Fitting a nanobody to a bacterial antitoxin

A tyrosine projects from a helix of the target, a bacterial antitoxin, with a tryptophan, an isoleucine and several acidic side chains nearby. A nanobody (VHH) is modelled against this surface, and each variant is built on the best design so far and compared with it. All structures and binding effects here are computed, and only experiments could confirm them.

Target sequence: MAEVTIKIPDDIKDILGEINEMIYVEAVKEIARKKITYVQRRLKEMRKKIAIYEAKYGKSYGEFSQNVPDTLKGHDDWIEWSYLVDIADELAKKIEKLRFLIG

Starting nanobody: EVQLVESGGGLVQPGGSLRLSCAASGYTVSRNANGWYRQAPGKGREFVAAINRRGNTLYADSVKGRFTISRDNSKNTVYLQMNSLRAEDTAVYYCAAYIVYPEPRFYWGQGTQVTVSS

Co-folded model of the target and the binder:
Amino acid sequence: MAEVTIKIPDDIKDILGEINEMIYVEAVKEIARKKITYVQRRLKEMRKKIAIYEAKYGKSYGEFSQNVPDTLKGHDDWIEWSYLVDIADELAKKIEKLRFLIG
Amino acid sequence: EVQLVESGGGLVQPGGSLRLSCAASGYTVSRNANGWYRQAPGKGREFVAAINRRGNTLYADSVKGRFTISRDNSKNTVYLQMNSLRAEDTAVYYCAAYIVYPEPRFYWGQGTQVTVSS
């Protein structure tokens, strides 16, 4: 069990003395639940854009990046697709961390 | 405001070398994708090289083995080392950034002239 210290307003100090330690844990969990919903929506949006590229080229990003077409369109698509994959990976990892906080 | 300022262009003989610099402001180079494009007078814009957030690079076939894109994150600057220059490399070279926020879009510098002539 880890401890944290917070400052509280003097005028609510007596009321907080009646509240058990678990209220702060539940507050963190509630914030994490709201954050997960937002991050999941963003991840879904990124995966939709990735799927458009997968359909366009008929391959995964990993396969595409090994032999990118030597055209302006292919190069521009590599730039965008690589960014989308990177962001989706970051968002998936963030969800995993937030789920751990919820328990 | 995003700004990209190229420098390092000039006149060089075939077989020579130049190093282009792109000083970036208004965004972080290491968090975005950056690239170099070129355009000869009266022709369409051509891709040269790009470097993504993870540092992976991509080159046009016409410059592979001769050009190297790099970045210095502490200076927020992107470079293009151009070796073994040929007459067909003559163009205005543009620094580009691909930035996602608030929405995905390319940003462009003003360009720097590279002329390869004997």

Residues are numbered sequentially along each chain, not by an antibody scheme.

Q: What happens when Y98F removes a hydroxyl from the binder's CDR3 loop?

A: Predicted affinity holds steady, so Tyr98 stays. Either ring rests against the target's Ile79, Glu80 and Tyr83, suggesting that the hydroxyl adds little here.

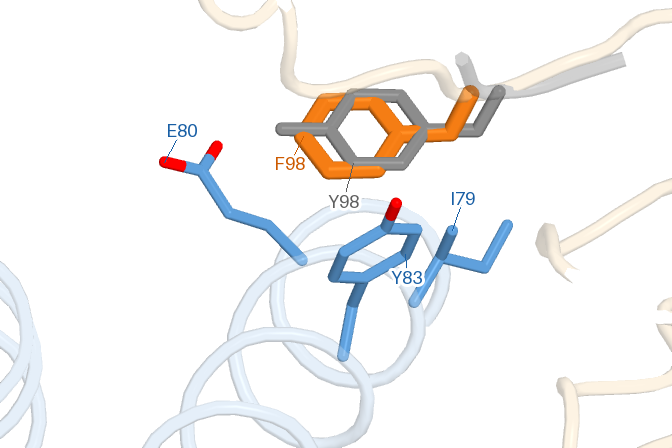
Y98F, with the old side chain gray, the new one orange, and target Ile79, Glu80 and Tyr83 blue. Here and below, any dashes link polar atoms that lie close in one sampled model; only those that persist from model to model count as bonds in the text.

Q: How does Y101K, a lysine further along CDR3, fare?

A: It ranks about the same and is not kept. Tyr101 hydrogen-bonds to the target's Arg42, whereas lysine finds no lasting partner, so that bond appears dispensable.

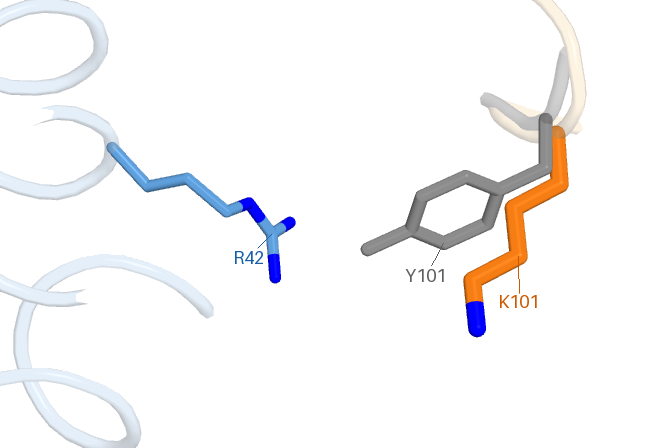
Y101K beside target Arg42.

Q: What does R31K/N32D do in CDR1?

A: The modelled interaction is essentially unchanged, and neither substitution is retained. Position 31 only grazes the target's Tyr83 with either side chain. Asp32 turns a similarly faint contact into a hydrogen bond, without evident benefit.

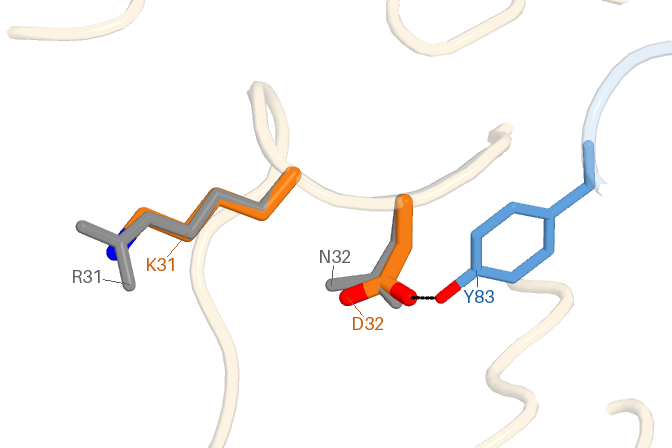
R31K/N32D near target Tyr83.

Q: R53K exchanges one positive side chain for another in CDR2. What follows?

A: Predicted affinity falls, so Arg53 remains. Arginine lies against the target's Tyr83 and forms salt bridges with Asp86 and Glu90, while lysine keeps only the Glu90 bridge. The broad, flat guanidinium group probably spans partners that a compact amine cannot.

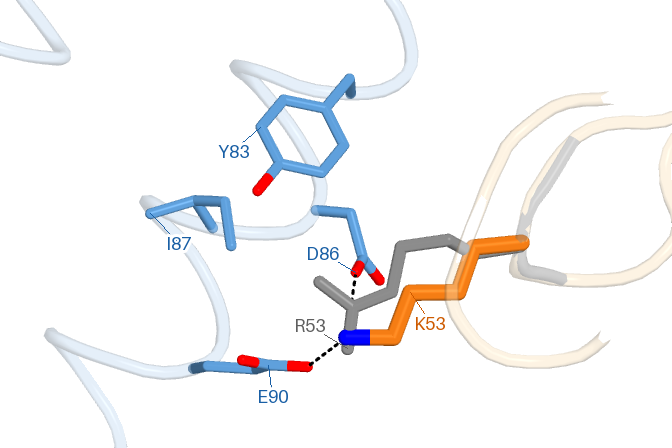
R53K with target Tyr83, Asp86, Ile87 and Glu90.

Q: What if Y98R puts a positive charge in CDR3?

A: The variant ranks level with the start and is set aside. Arginine still touches the target's Ile79 but trades Glu80 and Tyr83 for a salt bridge to Asp76. Elsewhere, binder Asn52 gains target Ser82 and binder Phe106 loses Ile79. The gains and losses may cancel.

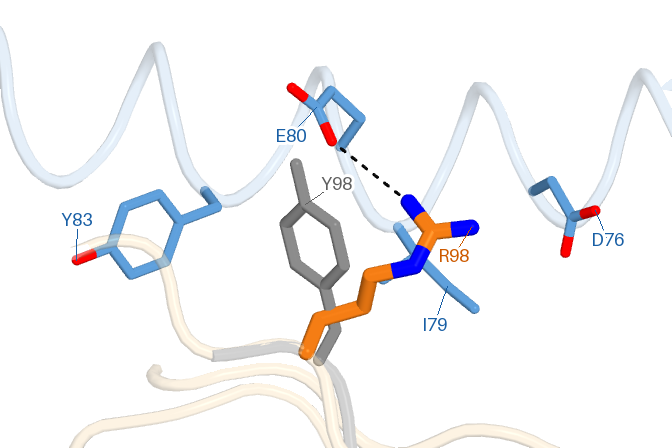
Y98R among target Asp76, Ile79, Glu80 and Tyr83.

Q: How does R54Y/Y101H, spanning CDR2 and CDR3, compare?

A: It ranks far lower and is discarded. Before, Arg54 formed salt bridges with the target's Asp86 and Asp89, and Tyr101 bonded to its Arg42. The variant cannot be placed reliably on the target, so there are no new contacts to interpret, and neither substitution can be blamed alone.

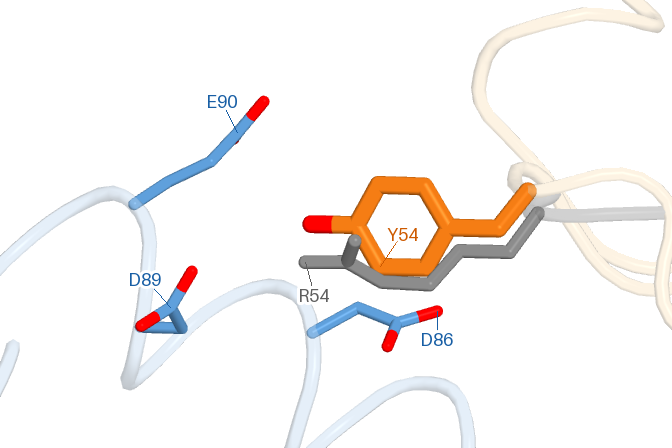
R54Y with target Asp86, Asp89 and Glu90.

Q: What comes of making a CDR2 position hydrophobic with N56L?

A: The modelled interaction gets weaker, and Asn56 stays. Both side chains lean on the target's Trp78, so the contacts do not explain the loss.

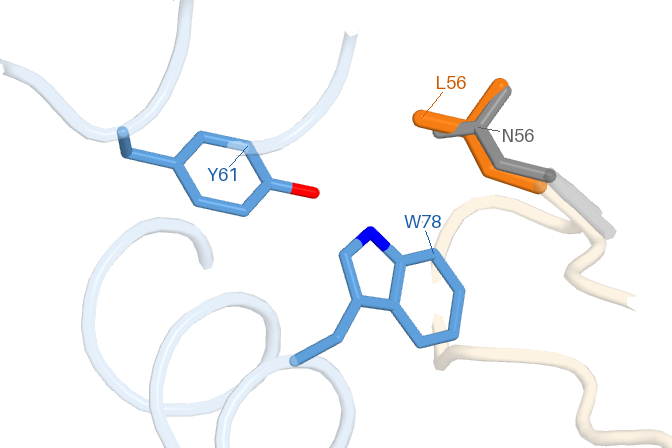
N56L near target Tyr61 and Trp78.

Q: V100Y replaces a small CDR3 side chain with an aromatic one. What is the effect?

A: Predicted affinity rises, making this the best design so far. Valine touched only the target's Tyr83. Tyrosine keeps that contact, reaches Met46 and Leu84 of the target, and hydrogen-bonds to its Lys49. Covering more surface plausibly outweighs a new approach of binder Arg54 to the like-charged target Lys93.

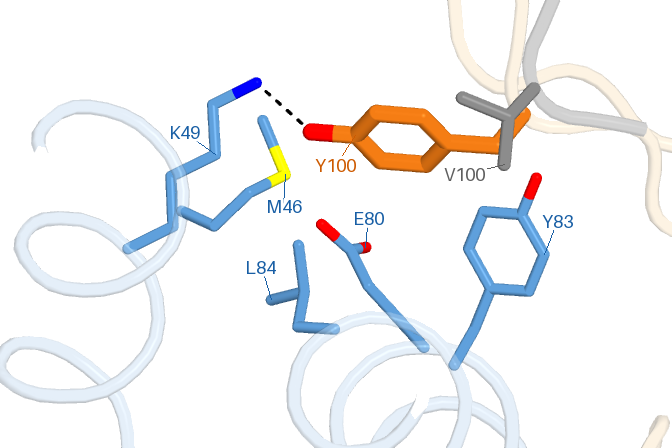
V100Y with target Met46, Lys49, Glu80, Tyr83 and Leu84.

Q: What about R31E/Y100R, which alters charges in CDR1 and CDR3?

A: The pair is computed to be unfavorable, so Arg31 and Tyr100 remain. Arg100 retains the target's Tyr83 and pairs with Glu80, but gives up Met46 and Leu84 and brings positive charge close to Lys49. Glu31 loses a marginal contact with target Tyr83. The changes at position 100 offer a likely explanation, though the two effects are not separated.

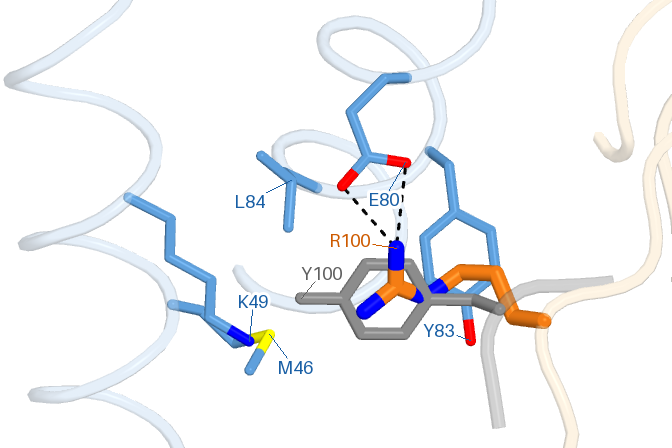
Y100R with target Met46, Lys49, Glu80, Tyr83 and Leu84.

Q: Where does N56T, in CDR2, rank?

A: It ranks alongside the best design so far and is not adopted. Threonine meets the target's Trp78, as asparagine and leucine do. Of these only leucine does worse, so the position may prefer a small polar residue.

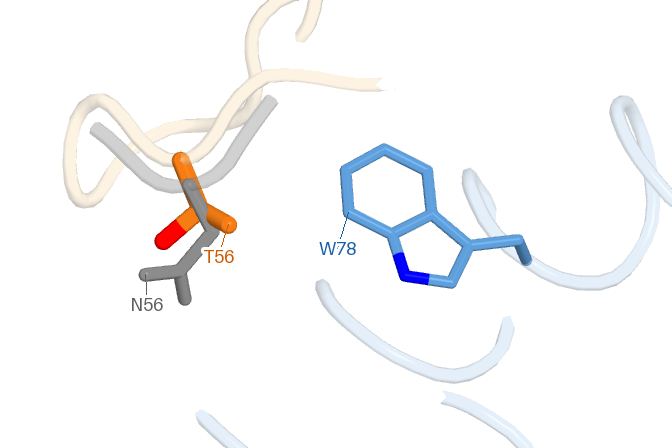
N56T against target Trp78.

Q: What happens when R54S shortens a CDR2 side chain and removes its charge?

A: Predicted affinity hardly moves, and Arg54 is kept. Serine replaces the salt bridges to the target's Asp86 and Asp89 with a hydrogen bond to Asp86. Relief of repulsion from target Lys93 may compensate, as may a new contact between binder Asn52 and target Ser82. Losing arginine alone therefore seems insufficient to explain R54Y/Y101H.

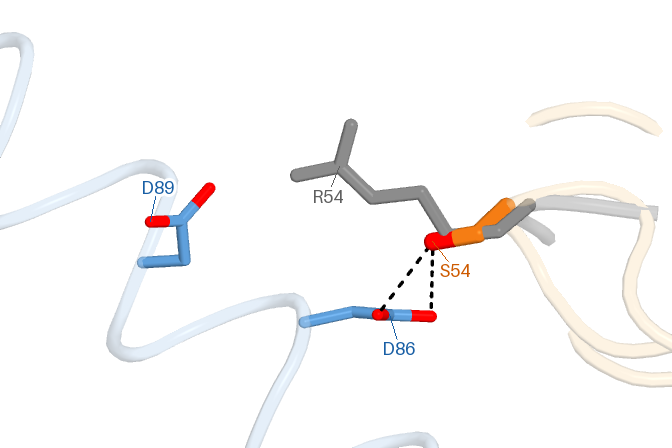
R54S beside target Asp86 and Asp89.

Q: How does the design respond to F106E, an acid late in CDR3?

A: The substitution is computed to be neutral and is left out. Phenylalanine's contacts with the target's Asp76 and Ile79 vanish, and glutamate makes no stable replacements. Binder Tyr100 also exchanges target Met46 and Lys49 for Glu80, suggesting that those particular contacts are not essential.

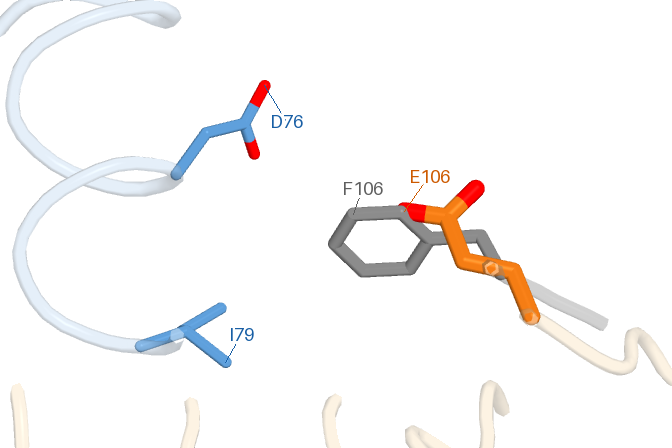
F106E near target Asp76 and Ile79.

Q: What does Y98E, an acid earlier in CDR3, do?

A: The modelled interaction gets far weaker, and Tyr98 stays. In the best design so far, tyrosine contacts the target's Ile79 and hydrogen-bonds to Glu80. The variant yields no trustworthy arrangement of the complex. Because phenylalanine and arginine were tolerated, repulsion from target Asp76 and Glu80 is a likelier cause than loss of the ring.

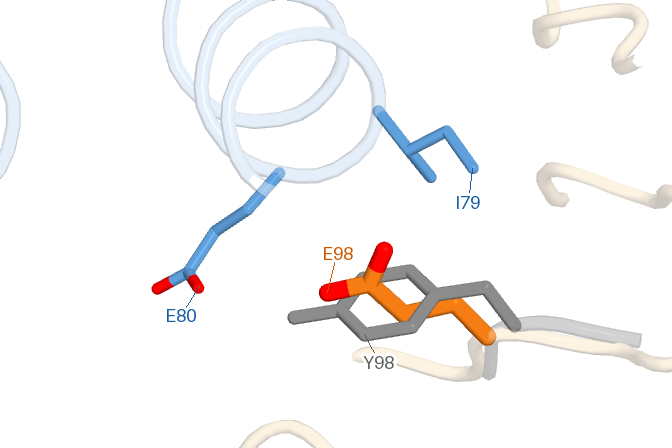
Y98E with target Ile79 and Glu80.

Q: L58V trims a hydrophobic CDR2 residue. How does it compare?

A: It ranks higher, and Val58 is carried forward with Tyr100. Like leucine, valine sits against the target's Val68, His75 and Trp78, so local contacts do not explain the gain. Elsewhere, binder Tyr101 regains its hydrogen bond to target Arg42.

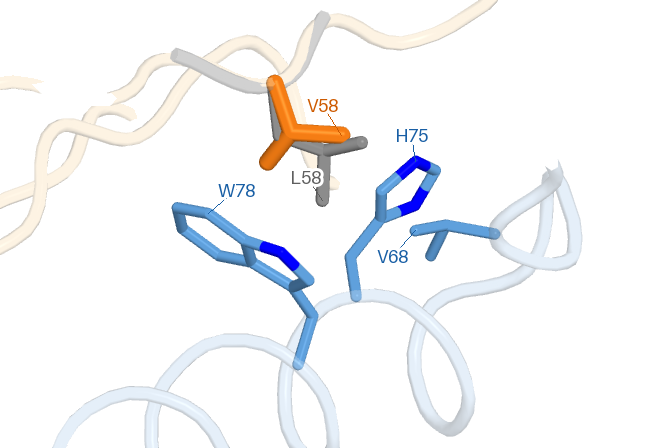
L58V against target Val68, His75 and Trp78.

Q: What results from A33I/I99V, which enlarges a CDR1 residue and shrinks one in CDR3?

A: The pair is computed to be favorable, and both are kept. Ile33 settles against the target's Ile79, which alanine only brushed, while position 99 has no consistent target contact before or after. The binder also shifts. Its Asn52 gains hydrogen bonds to target Tyr61 and Ser82, and its Tyr100 to Asp86. Meanwhile its Tyr37 leaves target Leu72 and Asp76, and its Ala50 leaves Ile79. Added bulk at position 33 may drive the shift, but this variant cannot apportion the credit.

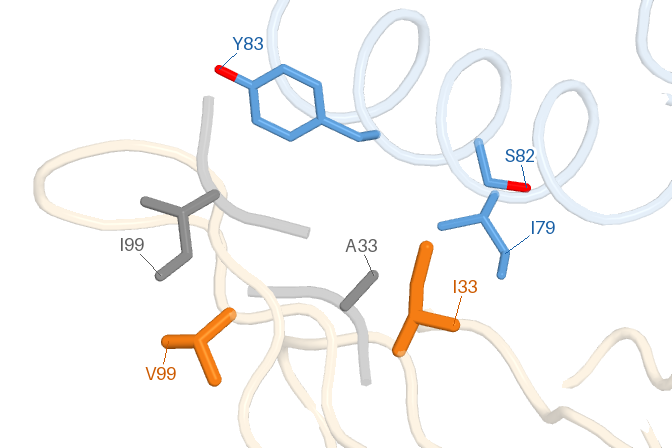
A33I/I99V with target Ile79, Ser82 and Tyr83.

Q: What if I33V takes one carbon from that CDR1 side chain?

A: Predicted affinity falls, so Ile33 stays. Valine still touches the target's Ile79 and adds Tyr83, but the binder shifts again. Its Tyr37 and Ala50 recover their earlier contacts, while its Arg31, Asn52 and Tyr100 lose polar links to target Glu90, Tyr61 and Asp86, respectively. This supports the idea that isoleucine's size helps set the binder's orientation.

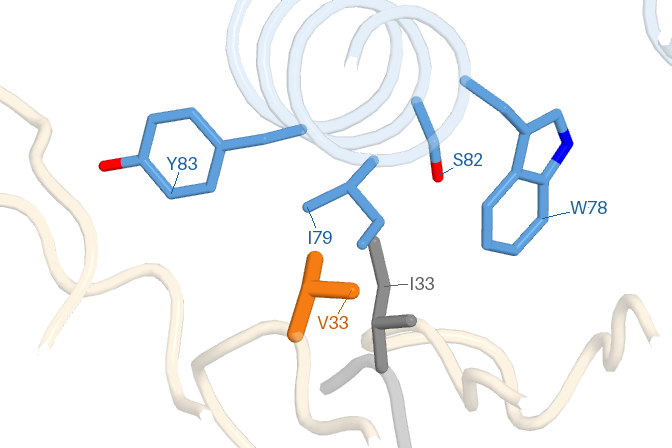
I33V among target Trp78, Ile79, Ser82 and Tyr83.

Q: What is the effect of removing a CDR3 hydroxyl with Y100F?

A: The modelled interaction stays about as strong, and Tyr100 is retained. Phenylalanine keeps the target's Tyr83, loses the contact and hydrogen bond with Asp86, and picks up Ile87. Binder Ile33 also gains target Ser82 and Tyr83. The ring seems to matter more than its hydroxyl.

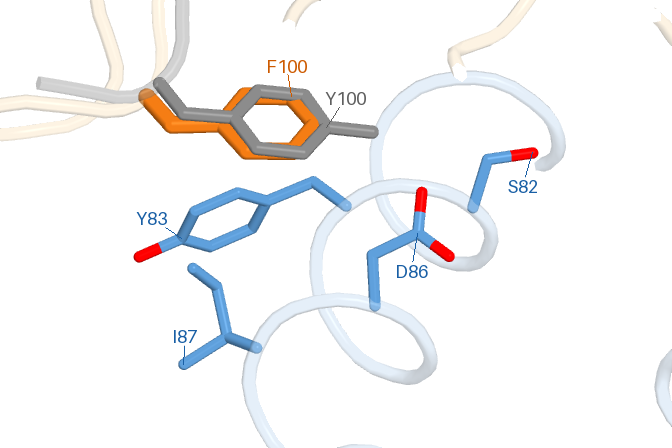
Y100F with target Ser82, Tyr83, Asp86 and Ile87.

The best design overall carries A33I/L58V/I99V/V100Y. It ranks far higher than the start, and its interface is predicted with confidence.

Final nanobody: EVQLVESGGGLVQPGGSLRLSCAASGYTVSRNINGWYRQAPGKGREFVAAINRRGNTVYADSVKGRFTISRDNSKNTVYLQMNSLRAEDTAVYYCAAYVYYPEPRFYWGQGTQVTVSS

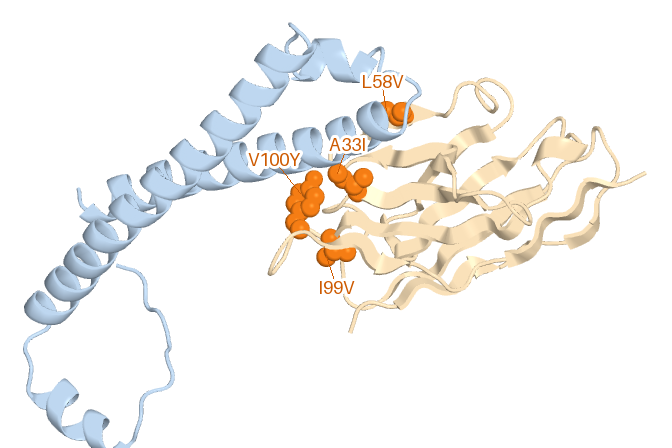
The final complex, with the target pale blue, the binder pale orange, and side chains that differ from the start as orange spheres.

Against this target, the predictions favor a binder that covers the helical patch of Trp78, Ile79 and Tyr83 and offers polar partners to the neighboring acids. On the binder, that means an aromatic ring at 100, isoleucine rather than valine at 33, valine rather than leucine at 58, and arginine rather than lysine at 53, facing target Asp86 and Glu90. Binder position 98 accepts tyrosine, phenylalanine or arginine, and 56 accepts asparagine or threonine. Positions 54, 101 and 106 each tolerate the one substitution tried there alone. The predictions argue against leucine at 56 and the pair R31E/Y100R, and most strongly against glutamate at 98 and the pair R54Y/Y101H.